Nanobody substitutions at a mixed polar and hydrophobic site on MlaB

This site on MlaB, the anti-anti-sigma factor of a bacterial ABC phospholipid uptake system, sets leucine and phenylalanine side chains among charges of both signs and exposed backbone. A binder must cover the greasy parts without stranding polar groups away from water. All structures and binding effects here are computational predictions, not experimental measurements.

Target sequence: MKLEPQGDSCKLSGRLTQEEVARLWKMRKTLLPDDVRRLDLSELTYSDSAGMAFLMELVSLRKGELTLASPSPQVRKLIALYDLDAFFTTEGQTR

Starting nanobody: ELQLVESGGGLVQAGGSLTVSCAASGRTSFIRAMAWSRQAPGKERELVAGIYDDGGTLYADTVKGRFTISRDNAKNTLYLQMNSLKPEDTAMYYCAARWIRDGGDIVIKTYWGQGTQVTVSG

This is the structural model for those sequences.
Amino acid sequence: MKLEPQGDSCKLSGRLTQEEVARLWKMRKTLLPDDVRRLDLSELTYSDSAGMAFLMELVSLRKGELTLASPSPQVRKLIALYDLDAFFTTEGQTR
Amino acid sequence: ELQLVESGGGLVQAGGSLTVSCAASGRTSFIRAMAWSRQAPGKERELVAGIYDDGGTLYADTVKGRFTISRDNAKNTLYLQMNSLKPEDTAMYYCAARWIRDGGDIVIKTYWGQGTQVTVSG
Repeated sequence: MKLEPQGDSCKLSGRLTQEEVARLWKMRKTLLPDDVRRLDLSELTYSDSAGMAFLMELVSLRKGELTLASPSPQVRKLIALYDLDAFFTTEGQTR
Repeated sequence: ELQLVESGGGLVQAGGSLTVSCAASGRTSFIRAMAWSRQAPGKERELVAGIYDDGGTLYADTVKGRFTISRDNAKNTLYLQMNSLKPEDTAMYYCAARWIRDGGDIVIKTYWGQGTQVTVSG
């Protein structure tokens, strides 16, 4: 997986899976700077459920609006499936 | 864009009841879920209760059987009925909404209210 900043955008490319999440988890609060407004998903070729949960965690950690641009049909379905569970998990369940 | 305004907080005796409300205004049709969270001094914010746009609900274990979340879609208002209140329920209560617009690109945002204080004495 590769994350390439381009002004107020970042491009996320490659594969986002459980293996990638295990490696990146410790950095999750800083991976996506607060001034980024757009995450380009056009080259995110594959994700599993762990990858989608991690992506939604990155969204939830941000203060502002984030646009998830150009998701593949598969990635779009996964976002719809996992977003609301991530909302409730991230927004205050501390036990 | 969306605005959330909480009301109904106050001082109440242990064992008492209180309802807090959250009025939503703006582009409310994109709300997919709403929640009440609370934060006591010196503690992290915690989820209290949530409600999906289809009416499904969930509750923190610490409030099950005592608190009820509900939503009036016609008034765009979220409620939390709190019964059998304990001093441990003292906190700032926040309304949150998960707002999602899917128009090819997906725009996701969580909106928060400013909070309403609930203080349980005794």

Numbering is sequential along each chain and follows no antibody scheme. Substitutions are always in the binder, and each trial modifies the running best, initially the starting nanobody.

Trial 1. Let's talk about A33H+D105V+K109R. It is predicted to hurt binding badly and is dropped. In the starting binder, Ala33 in CDR1 rests against target Phe87 and Phe88, while Asp105 in CDR3 forms a salt bridge with target Arg38. Histidine may crowd the rings, and valine cannot pair with arginine, but the variant cannot be placed reliably, so both explanations are inferences.

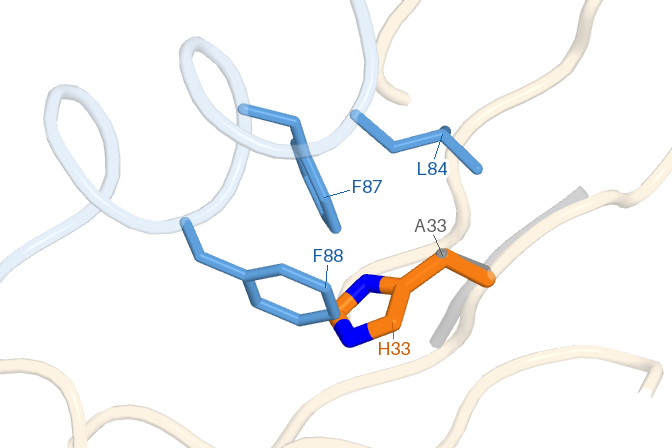
A33H laid onto the earlier design's pose, with the old side chain gray, the new one orange and target Leu84, Phe87 and Phe88 blue. Dashes in these pictures mark polar contacts in a single prediction; some don't hold up in repeat predictions, and the text doesn't count them.

Trial 2. With Y52F+D105Y in place, the binder is predicted to fall far below the running best, with no dependable pose. Binder Tyr52 in CDR2, which lay against target Leu84 and Phe88, loses only its hydroxyl. Replacing binder Asp105 looks more drastic, since it both pairs with target Arg38 and hydrogen-bonds to the target's Ser70 backbone.

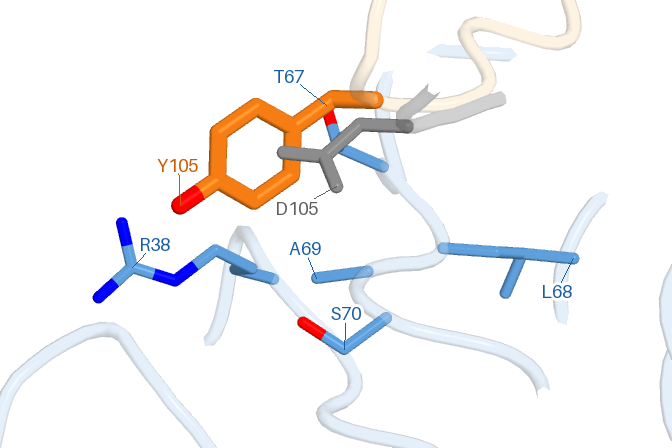
D105Y beside target Arg38, Thr67, Ala69 and Ser70.

Trial 3. If the binder undergoes I100M+K109R, its complex is expected to form more readily, and this becomes the running best. Binder Arg109 settles against target Glu65, which lysine only grazed, while binder Met100 makes less contact with target Asp83 than isoleucine did. The broad guanidinium may suit its acidic neighbour, though either substitution could supply the gain.

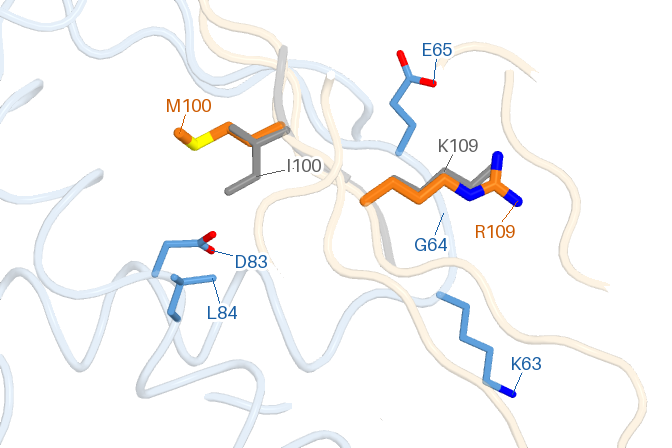
K109R and I100M with target Lys63, Glu65, Asp83 and Leu84.

Trial 4. Consider V107T+I108Q+R109K. Predicted binding hardly changes, and the running best stays. Binder Gln108 hydrogen-bonds to target Asp83, replacing isoleucine's contact with target Val59 and backbone bond to target Leu66. Binder positions 107 and 109 both release target Glu65, and binder Arg45 approaches the like-charged target Arg95. The new bond may offset these costs.

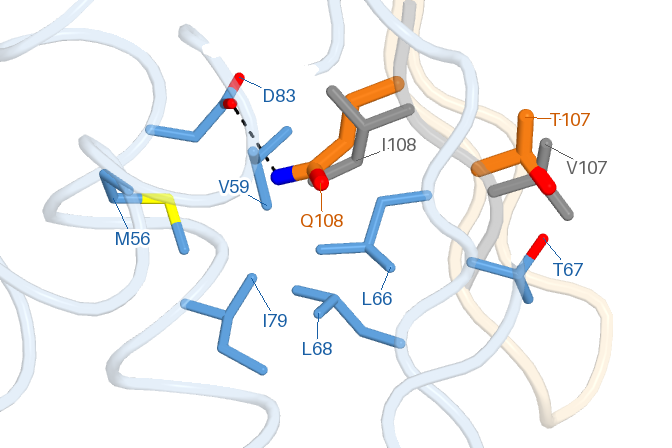
I108Q and V107T among target Val59, Leu66, Thr67 and Asp83.

Trial 5. With L58K+M100I, the modelled binder underperforms the running best. Binder Lys58 touches target Phe88 as leucine did, but finds no charged partner in this pose. Binder Ile100 regains its contact with target Asp83, while binder Arg98 loses its packing there. Either an unpaired charge or the loss of methionine could be responsible.

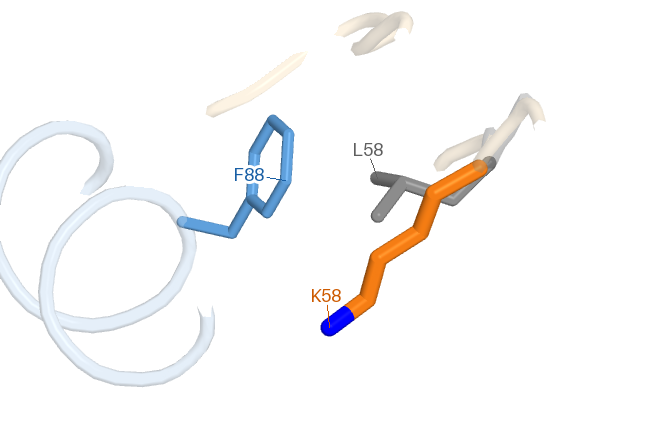
L58K beside target Phe88.

Trial 6. If the binder takes A33M+D105S, the complex is predicted to form far less readily, and no trustworthy arrangement emerges. Methionine may be too long for alanine's place against target Phe87 and Phe88. Serine can hydrogen-bond, but lacks the charge that aspartate offered target Arg38.

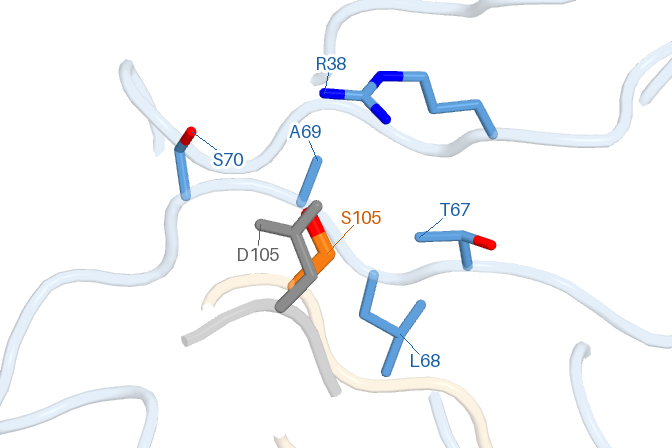
D105S beside target Arg38, Thr67, Ala69 and Ser70.

Trial 7. Let's turn to A33S+A96Y+G104P. It helps predicted binding, and all three substitutions carry forward. The pose shifts: binder Ser33 hydrogen-bonds to target Asp83, and binder positions 33 and 96 move from target Phe87 to Leu84. Binder Pro104 keeps glycine's backbone bond to target Arg76. Some packing is lost elsewhere, but binder Arg27 and Glu44 gain salt bridges with target Glu65 and Arg28, respectively. The benefit may come from this reseating as a whole.

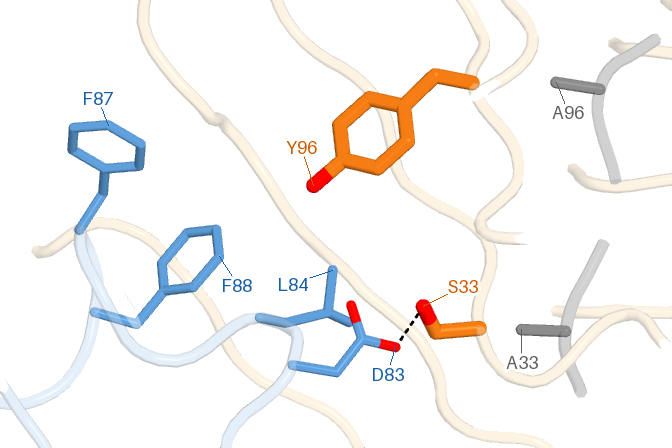
A33S and A96Y with target Asp83, Leu84, Phe87 and Phe88.

Trial 8. Carrying I51E+Y52L+I108D, the binder is predicted to trail the running best by far, and its placement is uncertain. Binder Ile108 sat among target Met56, Val59, Leu66 and Leu68, where burying aspartate should be costly. Leucine at binder position 52 lacks tyrosine's hydroxyl for bonding to the target's Leu84 backbone. Binder Ile51 had little target contact, so glutamate there might instead disturb the nanobody's own packing.

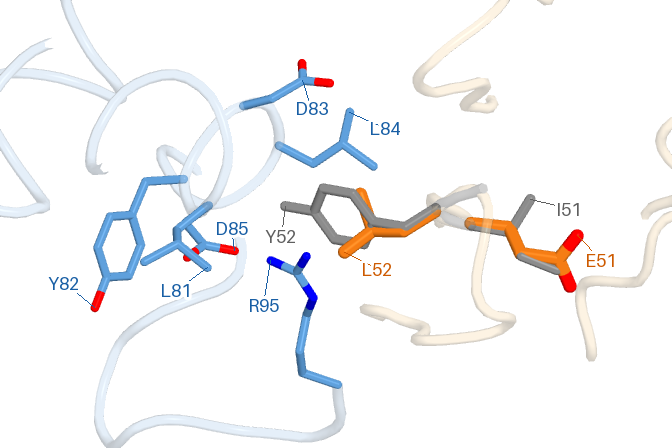
Y52L and I51E laid onto the earlier design's pose, near target Leu81, Asp83, Leu84 and Arg95.

Trial 9. If the binder undergoes M34V+R98V+I106W, the complex is expected to form much less readily. Binder Arg98 had paired with target Asp83 and bonded to the target backbone at Met56 and Asp83; valine offers only nonpolar contact with target Leu84 and Phe87. Binder Ile106 had shared a backbone bond with target Leu68, whereas tryptophan, in a different pose, lies against target Val21, Ala22 and Trp25. Binder position 34 stays peripheral. CDR3 seems to have lost its anchors.

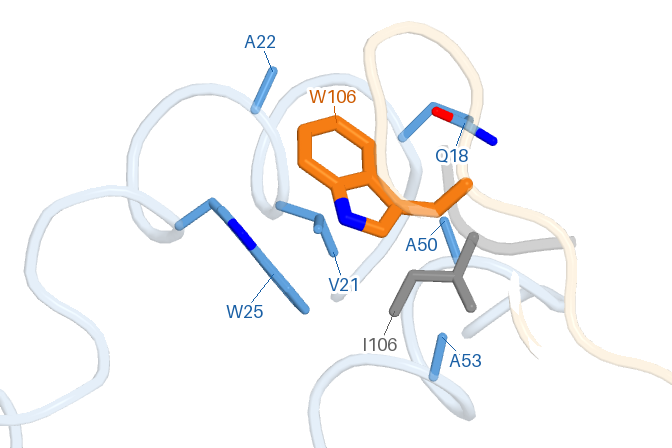
I106W with the old binder laid onto the new pose, near target Gln18, Val21, Ala22 and Trp25.

Trial 10. Take R32Y+S33V+L58R. It hurts computed binding severely. Binder Tyr32 gains a hydrogen bond to target Asp83, and binder Arg58 a salt bridge with target Asp85, but binder Val33 cannot keep serine's bond to target Asp83. Binder Arg27, Ile108 and Arg109 also lose interactions with target Glu65, Leu66 and Lys63, respectively. The local gains apparently fail to cover these scattered losses.

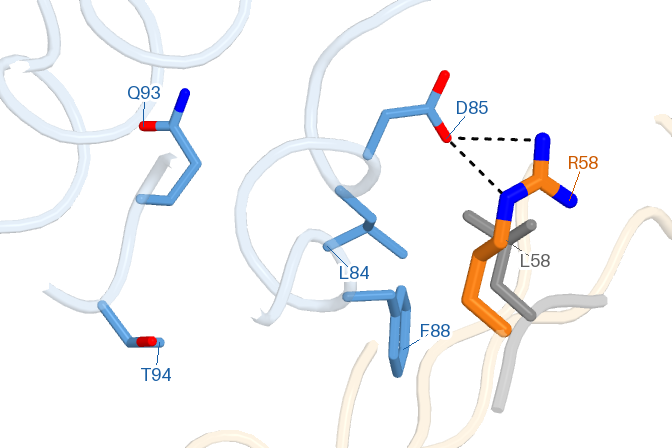
L58R beside target Leu84, Asp85 and Phe88.

Trial 11. With L58K+V107I+T110I in place, the binder is predicted to do far worse than the running best and finds no convincing pose. Binder Leu58 had touched target Leu84, Asp85 and Phe88, while binder Val107 and Thr110 met target Glu65 and Ser60. Larger, greasy isoleucines may fit those last two polar neighbours poorly, though no substitution is tested alone.

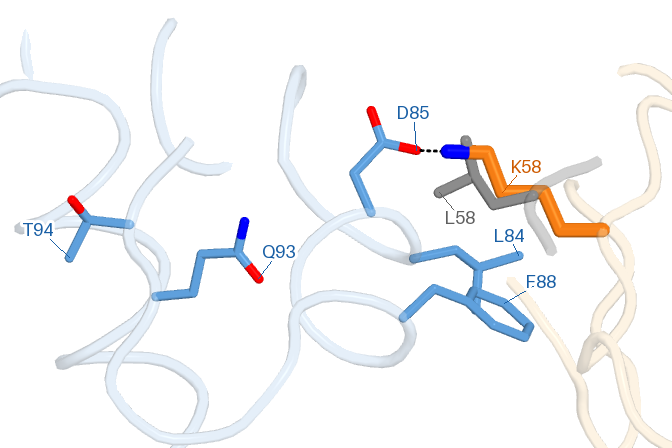
L58K near target Leu84, Asp85 and Phe88.

Trial 12. If the binder takes L58V+P104G+V107T, the modelled complex forms about as readily, so the running best stands. Binder Val58 still covers target Leu84 and Phe88, binder Gly104 keeps the backbone bond to target Arg76, and binder Thr107 still meets target Glu65. Contacts around target Pro71 and Arg76 loosen or rearrange, seemingly at little net cost.

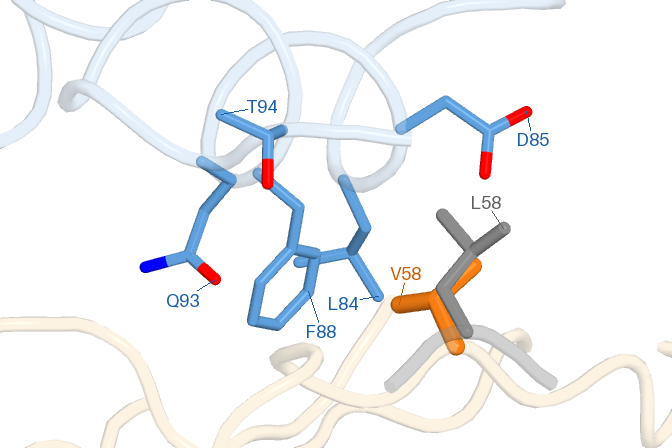
L58V beside target Leu84, Asp85 and Phe88.

Trial 13. Let's talk about L58K+Y96A+P104G. It is predicted to help binding and gives the new running best. Binder Lys58 trades leucine's packing for a salt bridge with target Asp85, a partner it lacked in trial 5, before the pose shifted. Binder Ala96 returns to target Phe87, and binder Gly104 holds target Arg76. The charge pair plausibly contributes, but the reversions may too, and trials 10 and 11 show that a positive charge here is no guarantee.

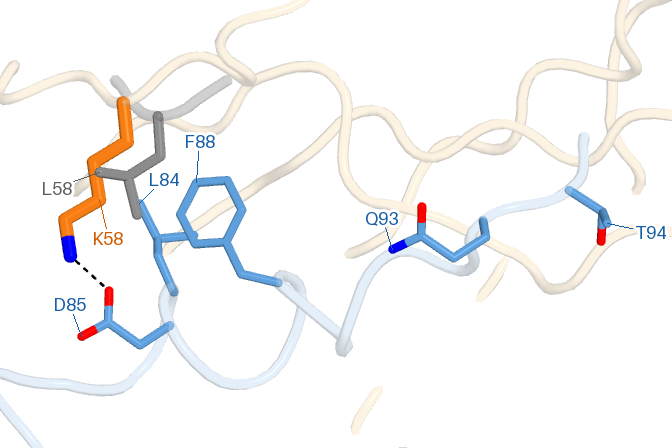
L58K with target Leu84, Asp85, Phe88, Gln93 and Thr94.

Trial 14. With Y52M+G104E+I106K, the binder falls far short of the running best in the prediction and cannot be positioned with confidence. Methionine cannot reproduce the bonds from binder Tyr52 to the target backbone at Leu81 and Leu84. Lysine brings charge where binder Ile106 met target Leu68 and Pro71. Glutamate might attract target Arg76, yet could strain a turn that accepts glycine or proline.

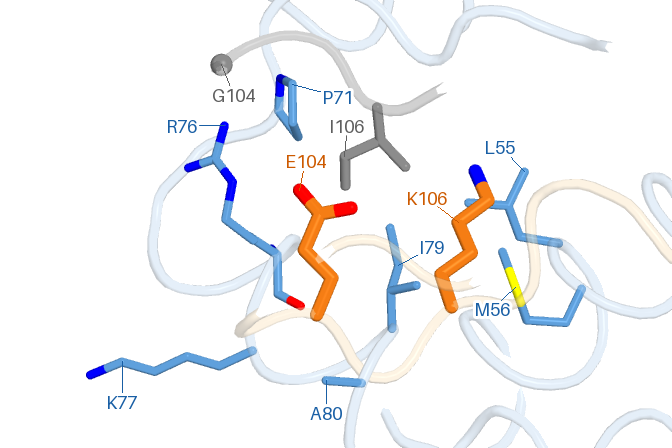
I106K and G104E laid onto the earlier design's pose, near target Pro71, Arg76, Lys77 and Ile79.

Trial 15. If the binder undergoes D105Y+I108L, its complex is expected to form far less readily, with no reliable geometry. The salt bridge to target Arg38 is again forfeited. Leucine keeps binder position 108 hydrophobic, although its different branching may fit less well among target Met56, Val59, Leu66 and Leu68. Given the earlier trials, the lost aspartate is the likelier cause.

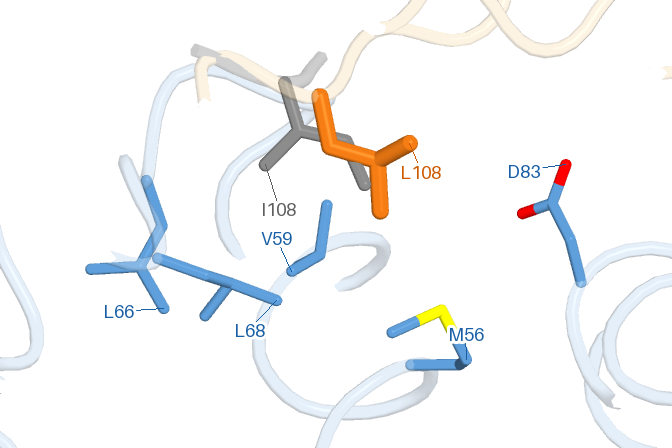
I108L among target Met56, Val59, Leu66, Leu68 and Asp83.

Trial 16. Consider S33A+G104P+V107T. It hurts predicted binding and is dropped. Binder Ala33 cannot make serine's bond to target Asp83 and returns to target Phe87 and Phe88 as the pose shifts. Binder Glu44 loses its salt bridge, and binder Tyr52 its bonds to the target backbone. The other two substitutions preserve their contacts, suggesting that serine helps set the binder's seating.

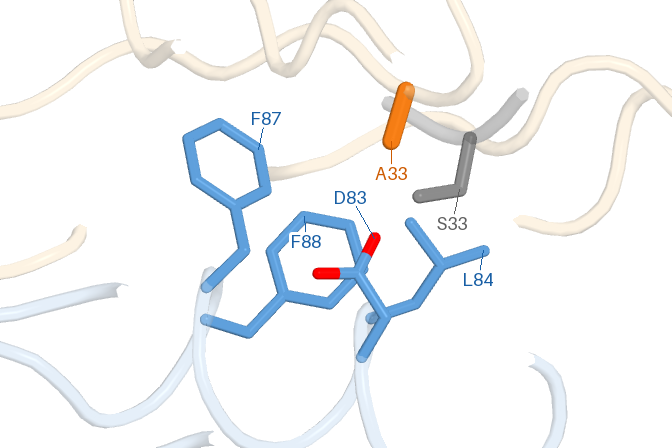
S33A beside target Asp83, Leu84, Phe87 and Phe88.

The best design overall comes from trial 13 and differs from the start by A33S+L58K+I100M+K109R. It is predicted to bind far better than the starting nanobody, with moderate confidence in the modelled interface.

Final sequence: ELQLVESGGGLVQAGGSLTVSCAASGRTSFIRSMAWSRQAPGKERELVAGIYDDGGTKYADTVKGRFTISRDNAKNTLYLQMNSLKPEDTAMYYCAARWMRDGGDIVIRTYWGQGTQVTVSG

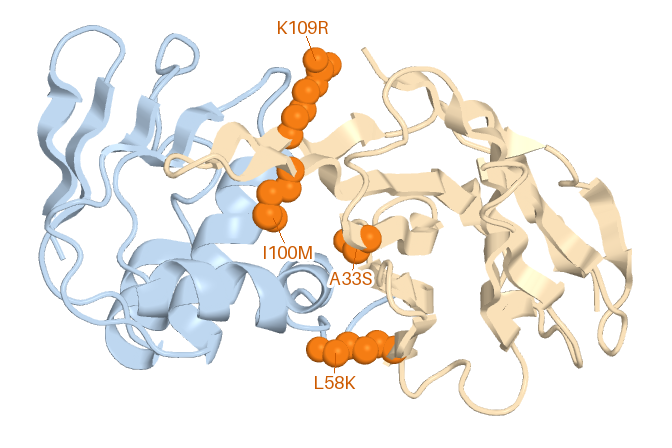
The whole final complex, with the target pale blue, the binder pale orange and side chains that differ from the start as orange spheres.

The predictions favor a CDR3 that combines charge pairs with aliphatic packing. Binder Asp105 faces target Arg38, and binder Arg98 faces target Asp83. Binder Ile106 and Ile108 cover hydrophobic surface while their backbones bond to the target strand at Leu68 and Leu66. Outside that loop, the favored binder has a small hydrogen-bond donor at 33, tyrosine at 52 and, where the pose brings target Asp85 within reach, lysine at 58. Binder Met100 and Arg109 are favored as a pair.

The predictions disfavor removing the binder's charges at 98 or 105, adding charge at 106 or 108, placing anything bulkier than serine at 33, or replacing its Tyr52. Because the substitutions always came in groups, each single-position preference remains an inference.